The starting design was a 70-residue minibinder modelled against an SRPBCC family protein from Myxococcota. It laid a helix along a largely hydrophobic stretch of the target, with a strand and nearby loops adding contacts alongside. Every structure and binding effect described here was computed, and nothing was measured.

Target sequence: MDIKADVTLAFPLDRVFSAYRDRLSEVTEHLPNIRRIQVLSREDAGDVVHLVNEWTGGGDIPKAALAVLKESMLRWTDYATWTTSTRSVAWRTEVGAFPGVVKSSGTNRFVEVPSGTRLEIRGTLVCDAAKLPGVPRLLAGGINPVVEKFLVGQVSVNSVEVAKALGKLLERDAARPS

Starting design: GRRYRLRLTLVSENAGRRSPFTLATIALYNIPKAVGIILAAAADDDDDDVDAEITINLDTATPGVRIRRR

The predicted pose of the binder on its target:
């Protein structure tokens, strides 16, 4: 199922692009639903930067879920390739608790516009419930589209909130006395 | 063999306060449990088709299953 979201930030292209790439871990201050974004690795290869980020879910986690879910099941890994010449990022992520069941990938583009920078988020999300233990393929067809529709909606909203959180970070920097 | 009609509903009043991957983990944890209930109910000697409604409450992390035979 397709992921599509657009967000405009009132800051120059290179400031938005560099902040998103280099300062993503700082935006959690403005994201109540995300506890931590931690850089696991970074490899600079000229025009390209390879980043692996670990995201930890936060906010209102039900106590009943905490009783049965290990902390490691609330983390997932994002593999990102940032290309400066195209002002874009290719990303891939999986829900770590259930390998291969939910796969998401895409490309975000940072485009200069008169009012600042437009972030264009484009991707796909696929659910394969038959990879869950005890879920026969016959029943997975009724599960997959419901999970996909729900998660695409949530990822789209979250992507907009992450971009807005970056905007708040940049607004704070601009308000500093110089 | 037996035919299944499956309807899945994911419910949350607080979805916007949680990360999408936390919501995914809760859903994926509970789907096998709900499927297990449906399959166990279908294992008796009854040869009726099974209509099943799965509701997963993402706020309580619980599956609800309603089974009807035709």
């Amino acid at each position: 199922m397709d992921i599509k979201a657009d967000v405009t930030l009132a800051f120059p292209l290179d400031r938005v692009f560099s902040a998103y790439r280099d300062r993503l871990s700082e935006v959690t201050e403005h994201l109540p639903n995300i506890r931590r974004i931690q850089v696991l690795s970074r490899e600079d290869a000229g025009d390209v930067v390879h980043l692996v980020n670990e995201w930890t879910g936060g906010g209102d986690i039900p106590k009943a879920a905490l009783a049965v879910l290990k902390e490691s099941m609330l983390r997932w890994t994002d593999y990102a390739t940032w290309t400066t010449s195209t002002r874009s990022v290719a990303w891939r992520t999986e829900v770590g608790a259930f390998p291969g069941v939910v796969k998401s990938s895409g490309t975000n583009r940072f485009v200069e516009v008169p009012s600042g920078t437009r972030l264009e988020i484009r991707g796909t999300l696929v659910c394969d419930a038959a990879k869950l233990p005890g879920v026969p393929r016959l029943l997975a067809g009724g599960i997959n589209p419901v999970v996909e529709k729900f998660l695409v909606g949530q990822v789209s909203v979250n992507s907009v909130e992450v971009a807005k959180a970056l905007g708040k970070l940049l607004e704070r920097d601009a308000a500093r006395p110089s | 063999g037996r035919r299944y009609r499956l309807r899945l509903t994911l419910v949350s009043e607080n979805a916007g306060r949680r990360s999408p991957f936390t919501l995914a983990t809760i859903a994926l944890y509970n789907i096998p449990k709900a499927v297990g209930i449906i399959l166990a109910a279908a294992a008796d000697d009854d040869d009726d088709d099974v209509d099943a409604e799965i509701t997963i409450n993402l706020d309580t992390a619980t599956p609800g299953v309603r089974i009807r035979r035709r």

One end of the binder's helix set F21 against target W76, its middle brought L28 to target F98 and V101, and its far end reached target V135 and P136. On the binder's first strand, Y4, L6, L8 and L10 followed the target's helical surface from L138 to F150. Each round made one or more swaps in the parent, the best design up to that point.

Round 1 tried L58I, which came out behind in the prediction. The leucine, in a binder loop, had rested against target F150, whereas isoleucine only grazed F150 and P62. The two side chains are the same size, so branching closer to the backbone may have been a poorer fit here.

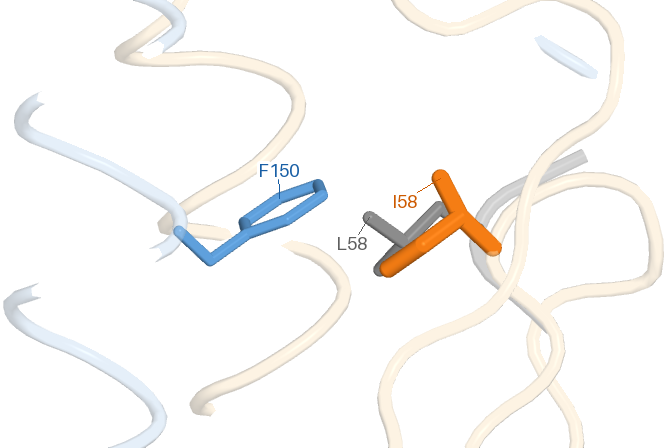
L58I beside target F150, with the old side chain in gray, the new one in orange and the target in blue. In every panel, a dashed line is a polar contact in that particular model; a bond that most other predictions lack is treated as absent in the text.

In round 2, F21M was predicted to bind more tightly and became the parent. Near the start of the helix, phenylalanine had touched target W76, T93 and V95. Methionine kept W76 and turned toward target I34, W55, G57 and L74, while binder T25 picked up target L74 and F98. A flexible hydrophobic chain may settle into this pocket more easily than a rigid ring.

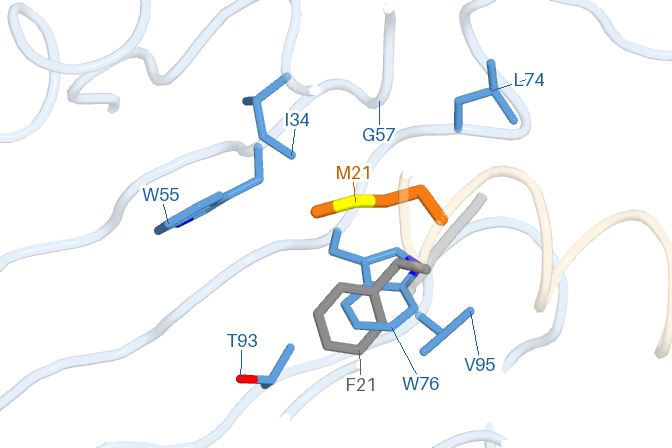
F21M among target I34, W55, G57, L74, W76, T93 and V95.

Y4W, in round 3, left the prediction about where it was, and the parent stayed. Both rings lay against target L138 and L139 from the first strand, so the larger tryptophan found no new partner.

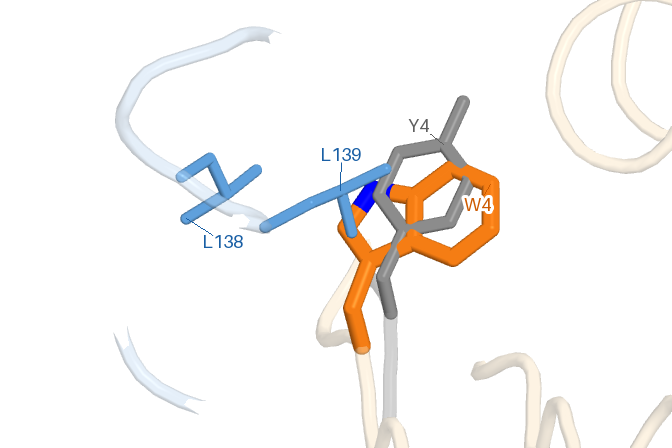
Y4W next to target L138 and L139.

Round 4 combined L6F and L28N, and the pair underperformed in silico. On the strand, phenylalanine kept target L139 and I143 and added G142. In the helix, asparagine stayed by target F98 and L132 but lost V101. A polar amide is costly to bury among oily side chains, which makes L28N the likelier cause, though neither swap was tested alone.

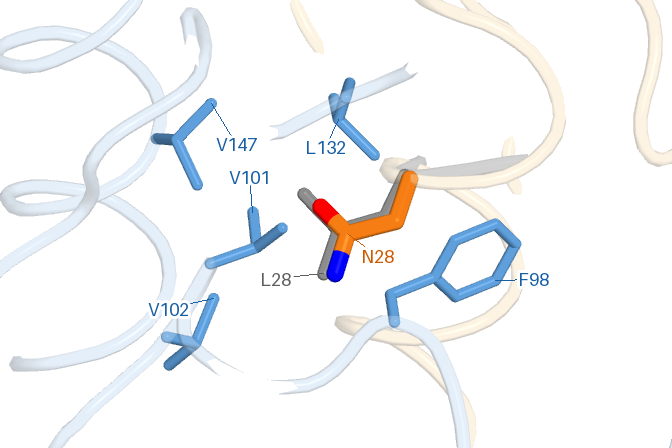
L28N with target F98, V101, V102, L132 and V147.

R18M and Y29A came out ahead in the prediction in round 5, and both were carried forward with F21M. In the loop before the helix, arginine had lain against target D60 and P62; methionine met I61 and P62, a more hydrophobic pairing. In the helix, tyrosine had touched target V68, and the much smaller alanine touched F98 instead. Binder N14 also gained target P62. Better loop packing or a less crowded helix could explain the gain, but the credit could not be divided.

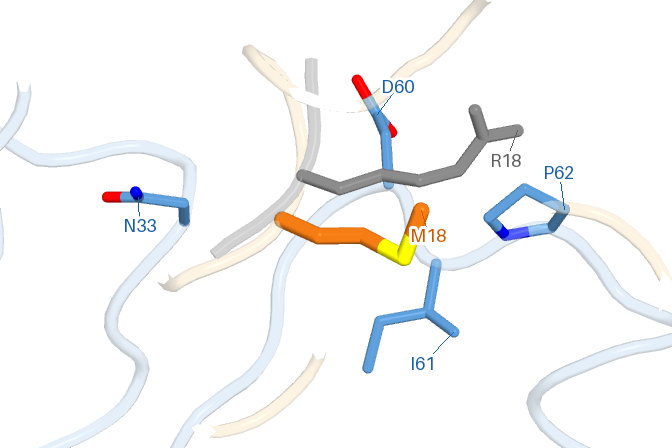
R18M near target N33, D60, I61 and P62.

With P20V and L39E, the round 6 design was predicted to bind more weakly. At the start of the helix, valine kept proline's contacts with target Q154, V155 and N158, adding L151 and a backbone hydrogen bond to N158. At the other end, leucine had leaned on target P136, while glutamate only skimmed G134 and P136. Trading that nonpolar contact for a charge may have hurt, as may losing proline's rigidity.

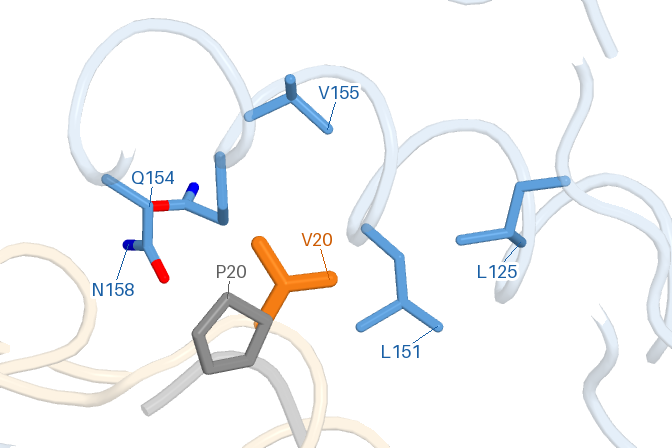
P20V with target L151, Q154, V155 and N158.

Round 7's R3K made no appreciable difference in silico and was not kept. Neither arginine nor lysine held a lasting contact with the target from this strand position, and the positive charge was preserved.

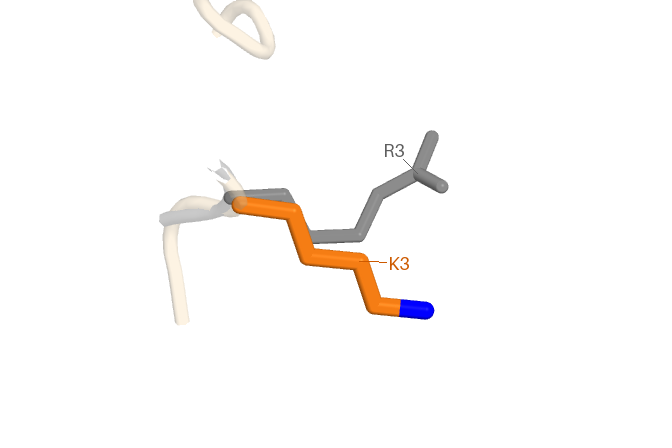
R3K, with no target residue close enough to be drawn.

In round 8, T25V finished level with the parent in the prediction and was set aside. Threonine and valine have similar shapes, and both touched target M73 from the helix. The threonine hydroxyl apparently contributed little in this parent.

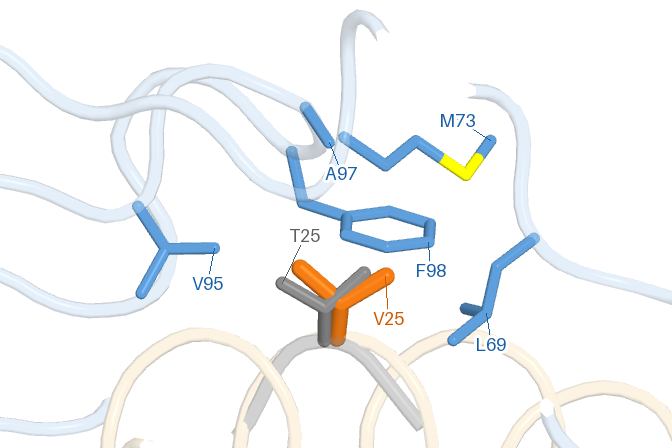
T25V among target L69, M73, V95, A97 and F98.

Round 9 paired S12A with T25V and came out behind in the prediction. The loop serine had no stable target partner, but alanine reached target F150, and the valine touched target L69 as well as M73. Elsewhere, binder N14 lost target P62. Since T25V alone had been neutral, the cost probably came from S12A or the combination, though the contacts gave no clear reason.

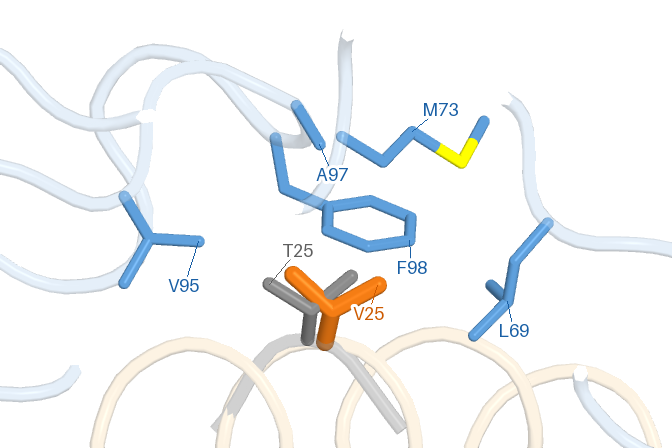
T25V shown with target L69, M73, V95, A97 and F98.

L8F, in round 10, was predicted to bind about as well as the parent, which stayed in place. The ring met the same target residues as leucine, I143 and V146. As at binder position 4, the strand accepted a larger aromatic side chain without evident benefit.

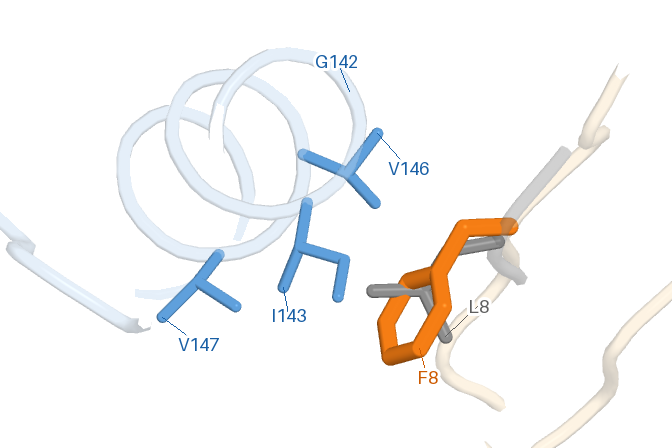
L8F beside target G142, I143, V146 and V147.

Round 11 introduced L23E and A24R, which underperformed badly in silico. Leucine had covered target F150 and Q154; glutamate formed a hydrogen bond to Q154 but gave up F150. Alanine had fitted against target L151, and arginine extended to V95 as well. These neighbouring helix swaps put charges against mostly nonpolar surface, and a hydrogen bond probably could not repay the cost of stripping away their water.

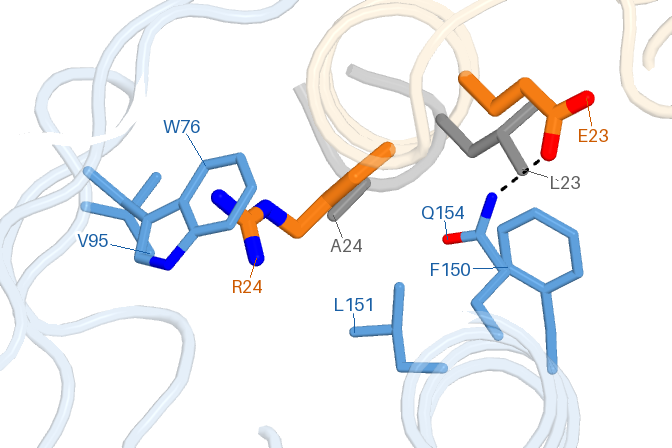
L23E and A24R with target W76, V95, F150, L151 and Q154.

The prediction hardly moved for A29L and P32I in round 12, so neither was kept. Leucine retained alanine's contact with target F98 and added M73. Where proline had met target L132 and V135, isoleucine met F98, L132 and P133. Nearby, binder L28 lost target V95 and binder I31 lost target L132, so gains and losses along the helix may have cancelled.

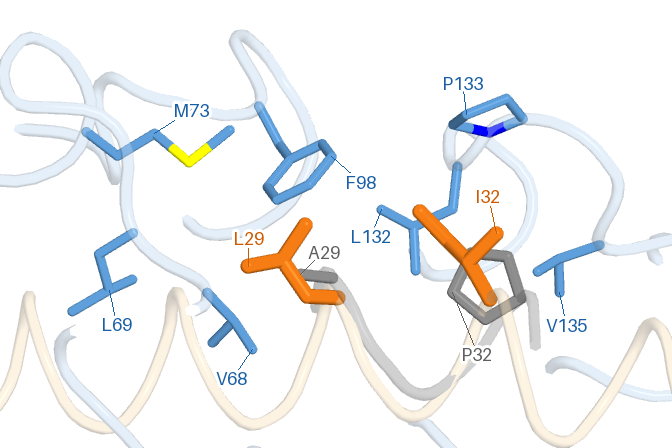
A29L and P32I near target M73, F98, L132, P133 and V135.

Round 13 tried L39F, which roughly matched the parent in silico and did not replace it. Phenylalanine preserved leucine's contact with target P136 and also reached L139. The end of the helix seemed to have room for a bigger hydrophobic group, but little need of one.

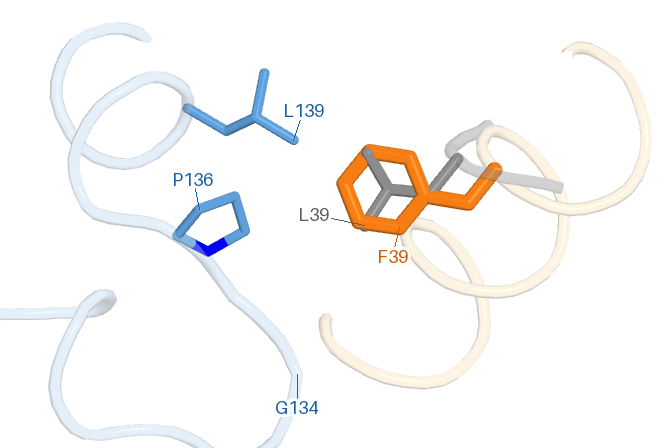
L39F next to target G134, P136 and L139.

In round 14, I31Y with V35T was predicted to bind far more weakly. Isoleucine had sat between target L132 and I143. Tyrosine kept both, added target V135 and formed a hydrogen bond to the backbone of target L139. One helical turn along, threonine held valine's contact with L139 but lost V135. Extra bulk and new hydroxyl groups may have suited this hydrophobic patch poorly, although each swap's share was unknown.

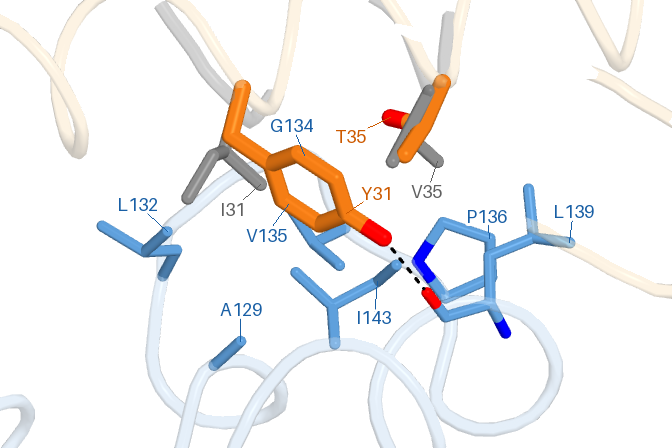
I31Y and V35T among target L132, V135, L139 and I143.

D59P came out behind in the prediction in round 15. The loop aspartate had touched target P62 and made a backbone-to-backbone hydrogen bond with target A65. Proline lost that bond and merely brushed P62, and the salt bridge from binder R17 to target D60 also disappeared. Proline restricts the backbone and has no amide hydrogen, either of which could have unsettled this loop.

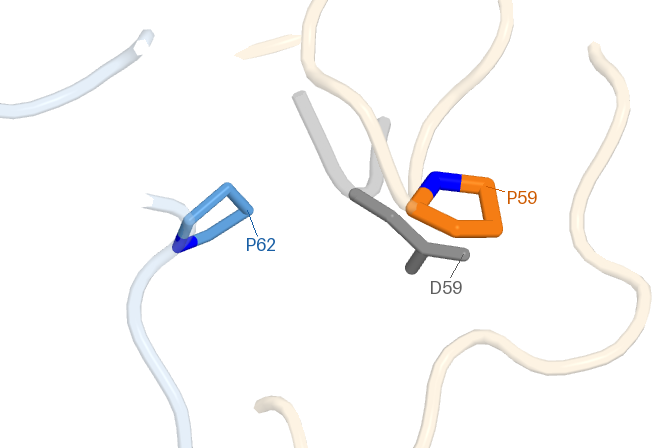
D59P beside target P62.

Round 16 joined I26F to L58I and fell far behind the parent in silico. In the helix, isoleucine had touched target L69, and phenylalanine spread across A65, V68 and L69. Binder position 58 left target F150 for P62, while binder L8 lost target I143 and binder P20 lost target V155. L58I had already hurt in an earlier parent, and the larger drop here suggested that the bulky ring might also have disturbed the fit.

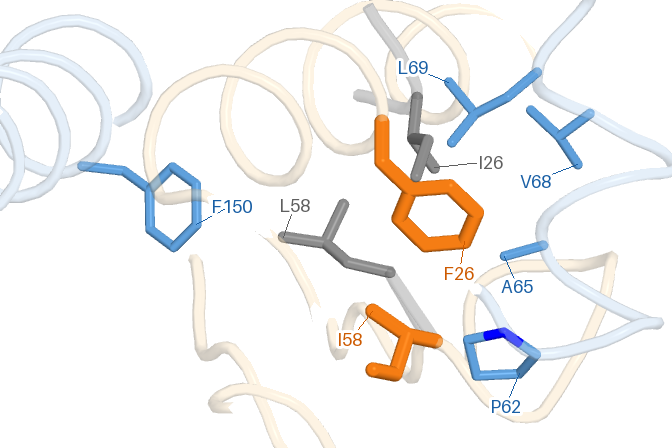
I26F and L58I with target P62, A65, V68, L69 and F150.

P32A, in round 17, left predicted binding essentially unchanged and was not adopted. Proline had rested on target L132 and V135, whereas alanine made only glancing contact with P133 and V135. Alanine's preference for helices may have offset the lost packing, or this position may simply have mattered little.

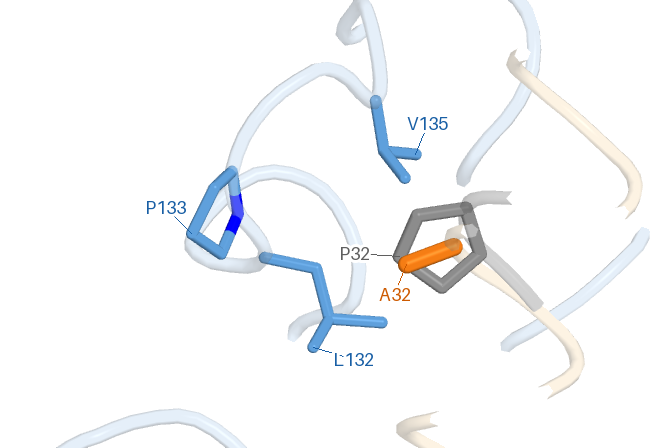
P32A near target L132, P133 and V135.

The best design overall was the one from round 5, carrying R18M, F21M and Y29A. It outperformed the starting design in silico, and its interface was predicted with confidence.

Final design: GRRYRLRLTLVSENAGRMSPMTLATIALANIPKAVGIILAAAADDDDDDVDAEITINLDTATPGVRIRRR

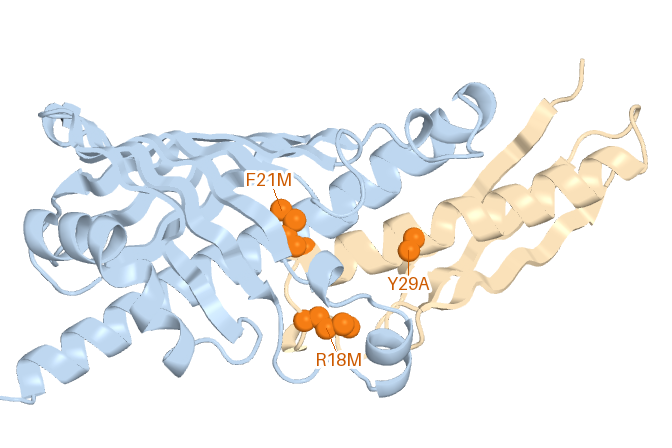
The whole final complex, with the target in pale blue, the binder in pale orange and the R18M, F21M and Y29A side chains as orange spheres.

Against this target, the predictions favored a helix with a hydrophobic face of modestly sized side chains. Methionine at binder position 21 was the only swap to help on its own, and in the final model it lay against target W76, T93, E94 and V95. The rest of the face set binder L23 on target F150, a small A24 on target L151, I26 on target L69, L28 by target F98 and V101, and I31 and V35 against the target patch of L132, V135, L139 and I143. In the binder's loops, the predictions favored leucine at 58, a backbone at 59 able to hydrogen-bond with target A65, and methionine at 18 when paired with alanine at helix position 29.

Larger aromatics at binder positions 4, 8 and 39 brought no predicted gain, and positions 3, 25 and 32 tolerated the single swaps tried. The changes to avoid were isoleucine at 58, proline at 59 and, judging only from paired swaps, charged or polar groups on the helix's contact face and big rings at 26 or 31. New hydrogen bonds did not rescue the designs that disturbed that hydrophobic face.